Side-chain swaps in a nanobody directed at Cas2

The target was the CRISPR-associated endoribonuclease Cas2 from Chloroflexota.

Target sequence: MRCLLIYDIPNDRARQKIADACLDYGLQRIQYSAFSGNLSRTHQRELMTEVKRRLGKNAGNIQLFTFPDDIWNARRVINQGESHE

Starting nanobody, numbered sequentially along the chain: QVQLQESGGGLVQAGGSLRLSCAASGSISSTDTMGWYRQAPGKEREFVAAIIGDFITVYADSVKGRFTISRDNAKNTVYLQMNSLKPEDTAVYYCAVFLNDDEPDEYWGQGTQVTVSS

A model of the two together, with the target as the first chain:
Amino acid sequence: MRCLLIYDIPNDRARQKIADACLDYGLQRIQYSAFSGNLSRTHQRELMTEVKRRLGKNAGNIQLFTFPDDIWNARRVINQGESHE
Amino acid sequence: QVQLQESGGGLVQAGGSLRLSCAASGSISSTDTMGWYRQAPGKEREFVAAIIGDFITVYADSVKGRFTISRDNAKNTVYLQMNSLKPEDTAVYYCAVFLNDDEPDEYWGQGTQVTVSS
């Protein structure tokens, strides 16, 4: 299953730690606060547990969406200028 | 468990419109993905449209600009508005739900026939 993890986290340190967790699980950054990749159900649950732990008591919203790759591959992309990682 | 029931299929002339509905029963969340697929005789099932959560919509190239997916979370229902229909759109249309945090993580309806005559 393709995963899309997005977040809105005001605290800079918590946001960086959560981005690091996404990278540790092999997700690719697609925007400042958005990551995508393929994860097993077990790894999805582990990642959500870990990002909750790293959020701690800080304000924020973290969402994980899962769907087949054919939905991901049908998305439209416009890239102009800079790339994110 | 989730059960899906499609409705709104039928016979329509080319250039016409149909609106498909898919009602879900059971536990689904506004963050789960709902979508439409179709299968014509002798062809593989293909993706048509999806709504990821309740805000990201994705369309196959063949239907972009003609079809619109929408969702009513109060009714647990996803819709597919199909405009400017072509004979190539003739297929059985299937509703699907992809669950973020449950097993099984995908459910399918039994399908509704759409036939577009020239």

All structures and changes in binding were predicted computationally, not measured in the laboratory.

Following S29F+Y59D in the binder, predicted binding was essentially unaltered, and the starting design remained the baseline. Binder position 29 had no stable contact in either form. Binder D59 gained a salt bridge and a backbone hydrogen bond with target R76, but binder V58 lost contact with target I71, which may have offset the gain.

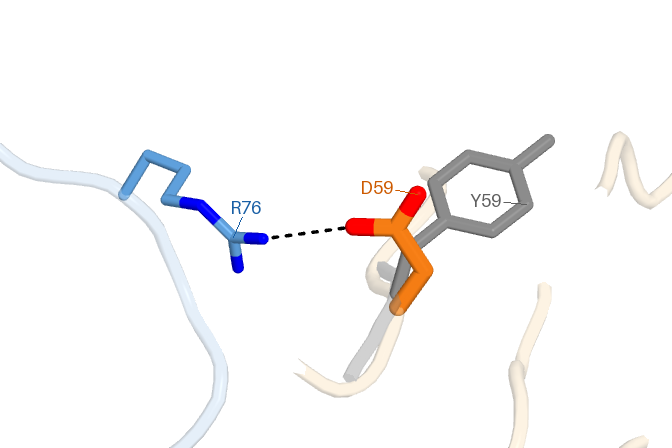
Y59D near target R76, with the old side chain gray, the new one orange and the target blue. Each close-up shows one of several predicted models, with close polar atoms joined by dashes; the text follows the consensus of the predictions, so the two can differ.

Due to I52M+F55D+Y59L, the modelled interaction was undermined. Binder M52 kept target F65 and F67 but lost I71, while D55 gave up the phenylalanine's contact with target F65. Binder L59 stayed peripheral. Reduced hydrophobic coverage probably outweighed new contacts from binder T33 and I56.

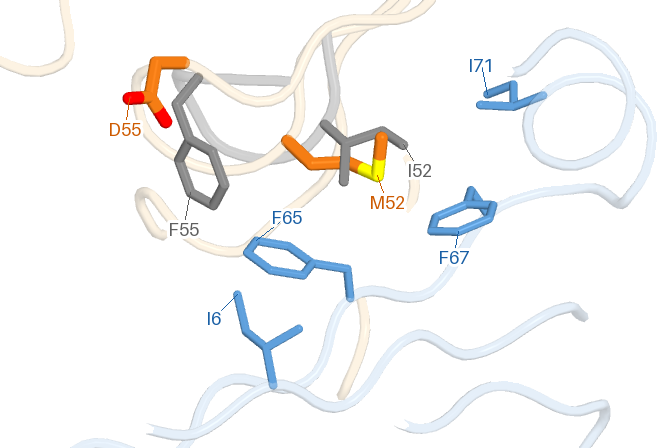
I52M+F55D with target I6, F65, F67 and I71.

Introducing A50D+F98I gave a steep decline in predicted binding, and the candidate could not be placed reliably. Binder A50 and F98 had both rested against target I71. Burying a carboxylate there or removing the aromatic ring could each have been costly.

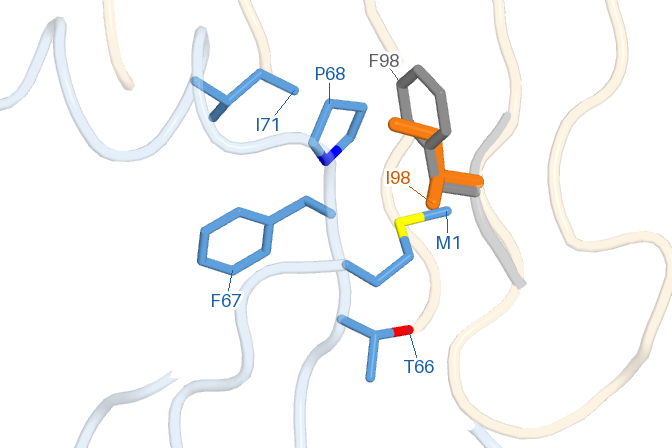
F98I overlaid on the baseline pose, with target M1, F67, P68 and I71.

Following F98Y+D101T, computed binding was about the same, and neither swap was kept. Binder Y98 retained target P68 and I71 but lost M1, and T101 gave up the aspartate's salt bridge to target R45. That bridge therefore appeared dispensable.

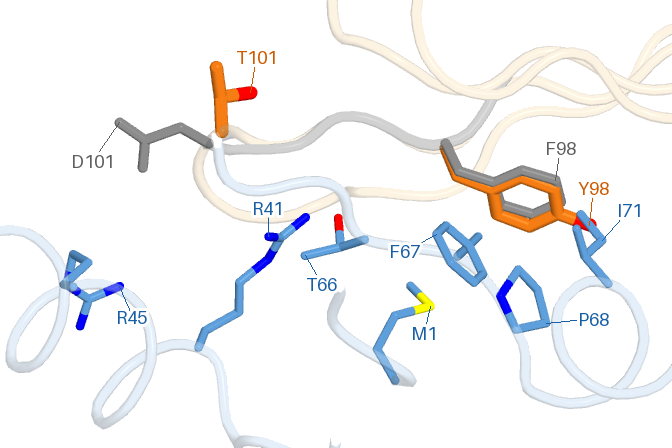
F98Y+D101T with target M1, R41, R45, P68 and I71.

Due to V58W+D102Y, the predicted interaction was severely undermined, leaving no dependable binding geometry. Binder V58 had lain against target I71 and A74, and D102 had formed a backbone hydrogen bond with target R41. Either large aromatic replacement may have been too bulky.

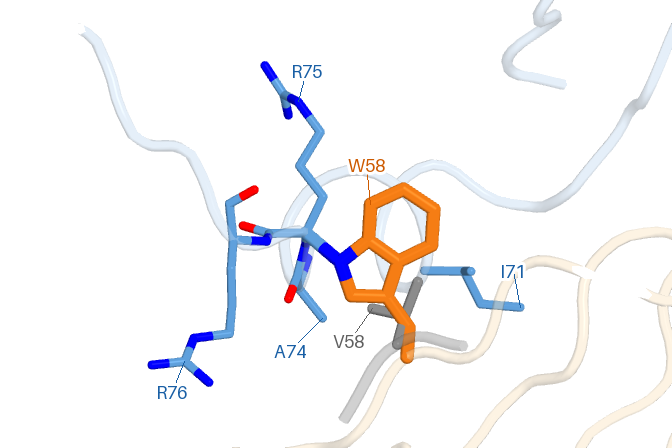
V58W with target I71, A74, R75 and R76.

Introducing F98Y+N100V produced no clear shift in predicted binding, so the baseline stood. Binder Y98 kept the ring's contacts and added target F67. At binder position 100, hydrogen bonds to target R41, L64 and T66 gave way to nonpolar contact with L64, F65 and T66, and neighboring binder L99 lost its backbone hydrogen bonds. The exchange seemed roughly even.

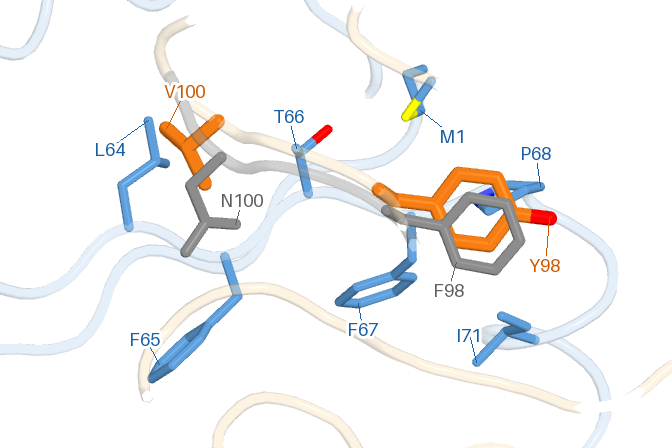
F98Y+N100V with target M1, L64 through P68, and I71.

Following T31N+D102G, predicted binding was enhanced, and this candidate became the baseline. Binder N31 only grazed target F65, G102 preserved the backbone hydrogen bond to target R41, and binder N100 lost some hydrogen bonding. These contacts did not explain the gain, although glycine may have eased the conformation of the CDR3 loop.

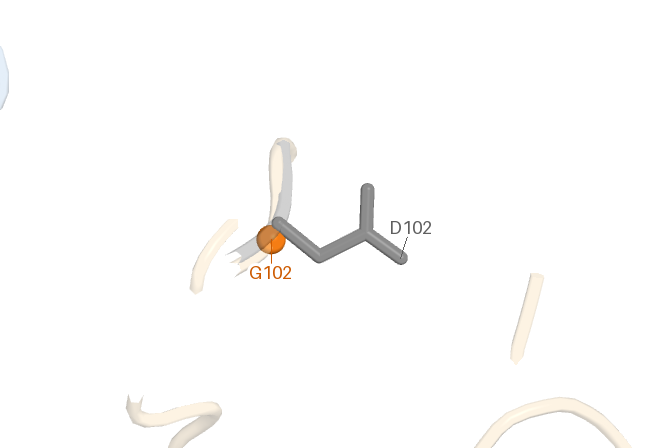
D102G, with no target residue close enough to be drawn.

Due to A50I+G102Q+E103Q, the computed interaction was greatly weakened, and no trustworthy complex emerged. Isoleucine may have crowded target I71, where alanine had fitted. The glutamines also removed the flexibility of binder G102 and the charge of E103, which in this baseline paired with target R45. The effects could not be separated.

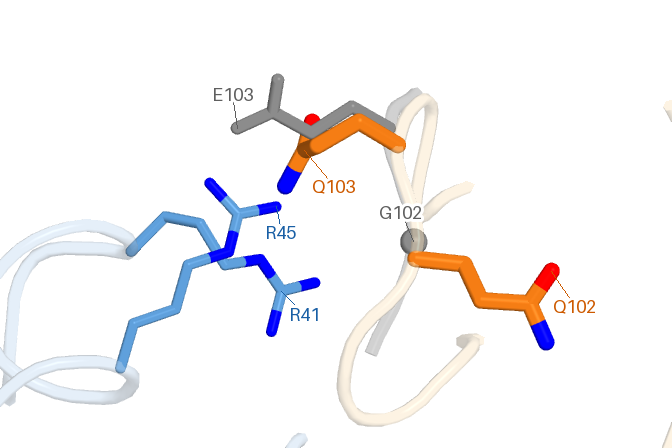
G102Q+E103Q overlaid on the baseline pose, with target R41 and R45.

Introducing N100V+D101E yielded an improvement in predicted binding, and both swaps were carried forward. Binder V100 lay against target L64 and F65 while keeping the backbone hydrogen bond to R41, whereas E101 lost the salt bridge to target R45. Binder N31 and T33 gained contacts with target F65 and T66, respectively. Valine plausibly suited this hydrophobic strand, but its neutral result alongside F98Y suggested that any benefit depended on the surrounding residues.

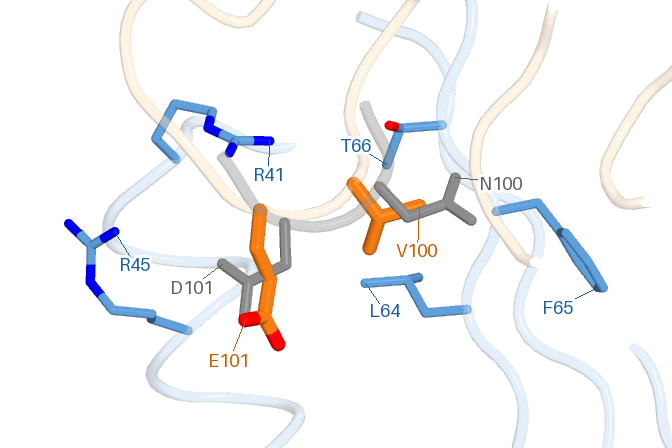
N100V+D101E with target R41, R45, L64, F65 and T66.

Following F98N+L99I, modelled binding was reduced. Binder N98 touched target F67 and P68 but no longer reached M1 or I71, and I99 lost the backbone hydrogen bonds to target R41 and T66. A small polar residue probably covered this surface poorly, and isoleucine's branching near the backbone may have shifted the loop.

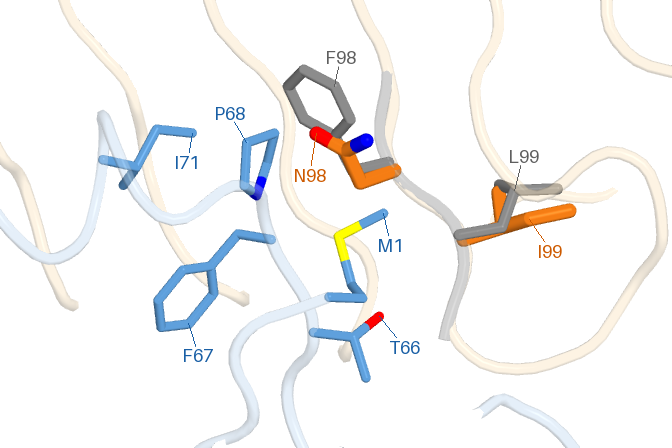
F98N+L99I with target M1, T66, F67, P68 and I71.

Due to I52L+G102P, the predicted interaction was sharply undermined. Binder L52 lost target I71, as methionine had, and binder F98 slipped off target M1 and I71. Binder P102 lost the backbone hydrogen bond to target R41. Hydrophobicity alone seemed insufficient at position 52, and proline may have overconstrained CDR3.

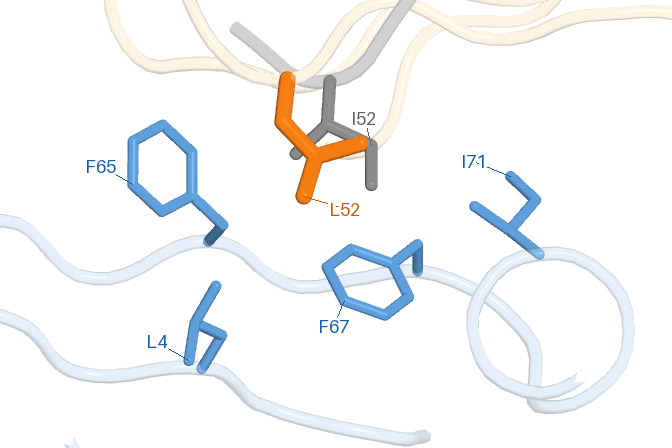
I52L with target L4, F65, F67 and I71.

Introducing N31L+I52M led to a large decline in computed binding. Binder L31 added contact with target Q63, but M52 again failed to reach target I71, and binder F55 and V100 both left target F65. The recurring loss suggested that isoleucine's shape mattered at position 52, although no candidate changed it alone.

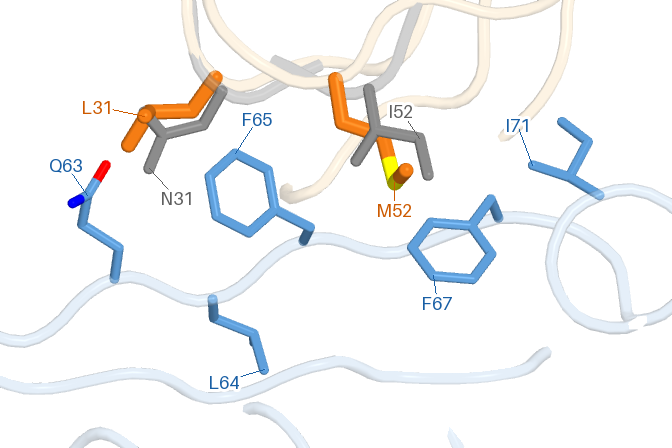
N31L+I52M with target Q63, F65, F67 and I71.

Following Y59D+P104E+D105S, predicted binding was enhanced, and all three swaps entered the baseline. Binder D59 formed a salt bridge with target R76, E104 only brushed target R41, and S105 stayed against R41 without the former salt bridge. Binder E101 gained a backbone hydrogen bond to that arginine. The R76 pairing may have helped, but Y59D had been neutral alongside S29F, so changes in CDR3 may also have contributed.

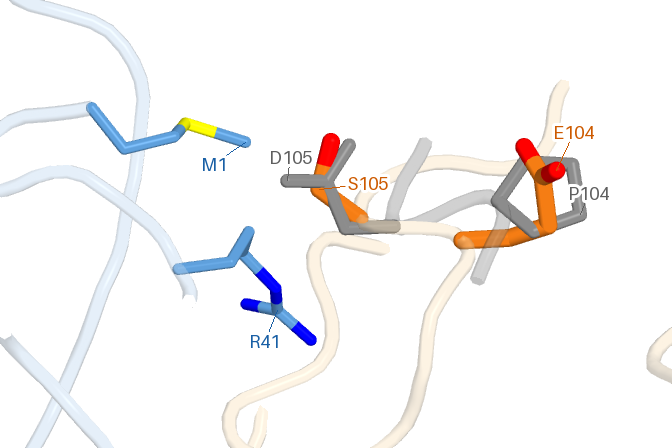
P104E+D105S with target M1 and R41.

With S29F+M34F, the modelled interaction was largely undisturbed, and the swaps were not retained. Neither binder position engaged the target consistently before or after, which probably explained the tolerance. A new contact between binder V58 and target R75 brought no evident benefit.

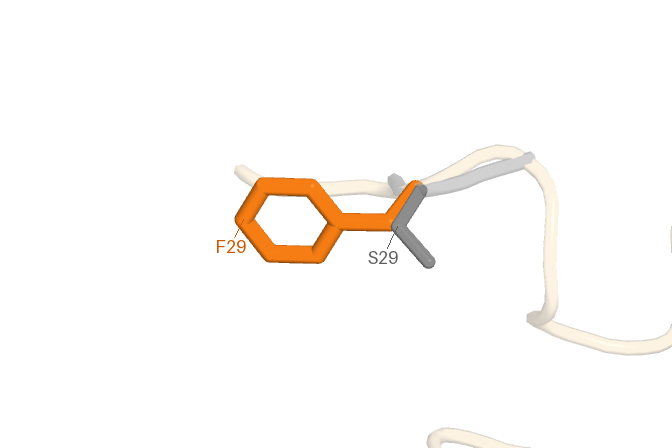
S29F, with no target residue close enough to be drawn.

Introducing S30D+E103P+E106S brought no appreciable shift in predicted binding, leaving the baseline in place. Binder position 30 stayed out of contact. Binder E103 had only skimmed target R41 and R45, as E106 had target M1, so there was apparently little to lose.

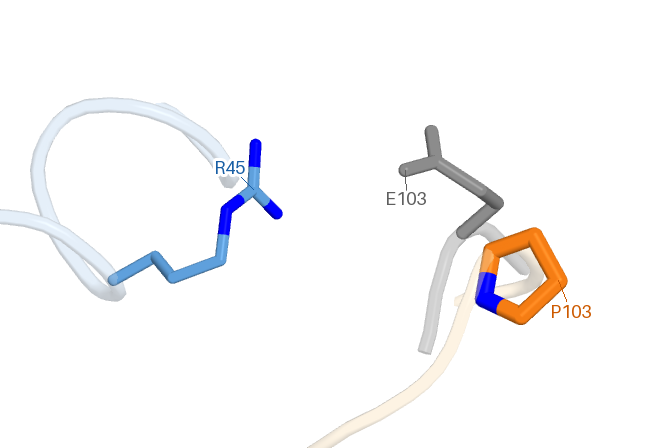
E103P with target R45.

Following T33M+V58E, computed binding was greatly reduced, and the binder's placement became uncertain. Binder T33 had sat against target F67, and V58 against target A74. Methionine may have been too long for the first site, and glutamate too long or too polar for the second.

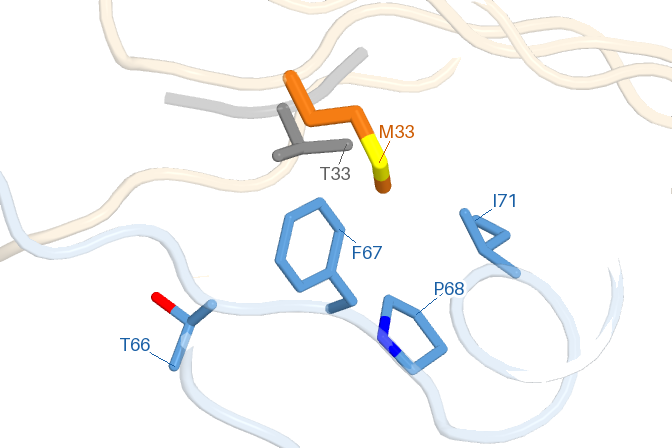
T33M with target T66, F67, P68 and I71.

Due to N31D+L99V+E101D, the predicted interaction was undermined. Binder D31 stayed against target F65 but, lacking asparagine's amide donor, lost the hydrogen bond to the backbone of target L64. Binder positions 99 to 101 lost their backbone hydrogen bonds to target R41, and new bonds farther along the loop apparently did not compensate. As with L99I, branching near the backbone may have displaced this segment.

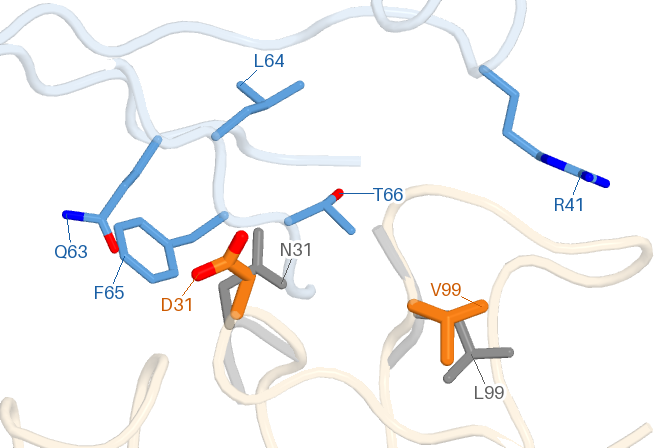
N31D+L99V with target R41, L64, F65 and T66.

Introducing I52D+L99A+E106Y caused a steep decline in predicted binding, with no reliable model of the complex. Binder I52 had contacted target F65, F67 and I71, a nonpolar setting likely to disfavor aspartate. Shortening binder L99 may have added to the cost, whereas E106 had been marginal to the interface.

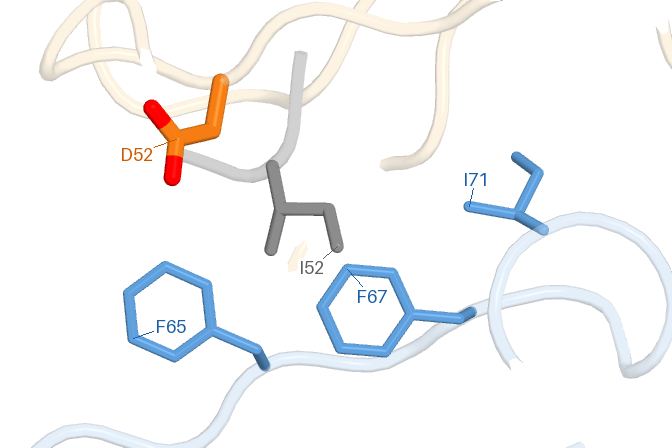
I52D with target F65, F67 and I71.

The best design overall carried T31N+Y59D+N100V+D101E+D102G+P104E+D105S. It was predicted to bind far better than the starting nanobody, and its interface was modelled with confidence.

Final sequence: QVQLQESGGGLVQAGGSLRLSCAASGSISSNDTMGWYRQAPGKEREFVAAIIGDFITVDADSVKGRFTISRDNAKNTVYLQMNSLKPEDTAVYYCAVFLVEGEESEYWGQGTQVTVSS

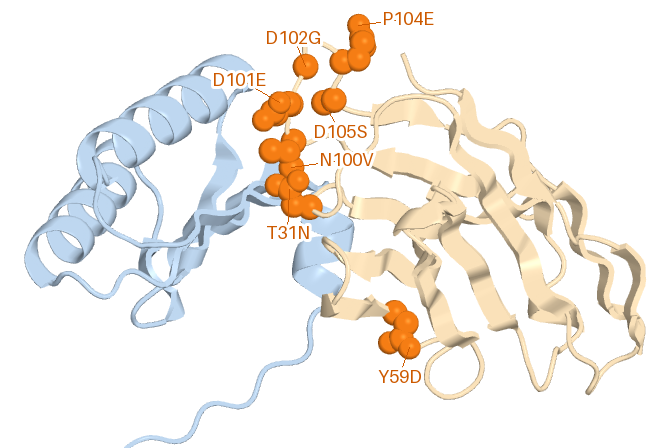
The final complex, with the target pale blue, the binder pale orange and side chains that differ from the start as orange spheres.

Taken together, the predictions favored close hydrophobic coverage of target F65, F67, P68 and I71. The binder supplied it through isoleucine at 52, an aromatic ring at 98, phenylalanines at 47 and 55, and compact residues at 33, 50, 58 and 100. Around this core, the favored polar contacts joined binder N31 to the backbone of target L64, binder Y37 to target D70, and binder D59 to target R76. Target R41 was held by backbone hydrogen bonds from binder positions 99 to 102, with leucine at 99 and glycine at 102, while salt bridges to target R41 and R45 appeared optional.

Because swaps were always combined, the liabilities of individual residues remained inferences. Within that limit, the predictions argued against replacing binder I52, even conservatively, adding bulk or charge at 33, 50 or 58, removing the rings at 55 or 98, placing isoleucine, valine or alanine at 99, and putting proline or a large side chain at 102.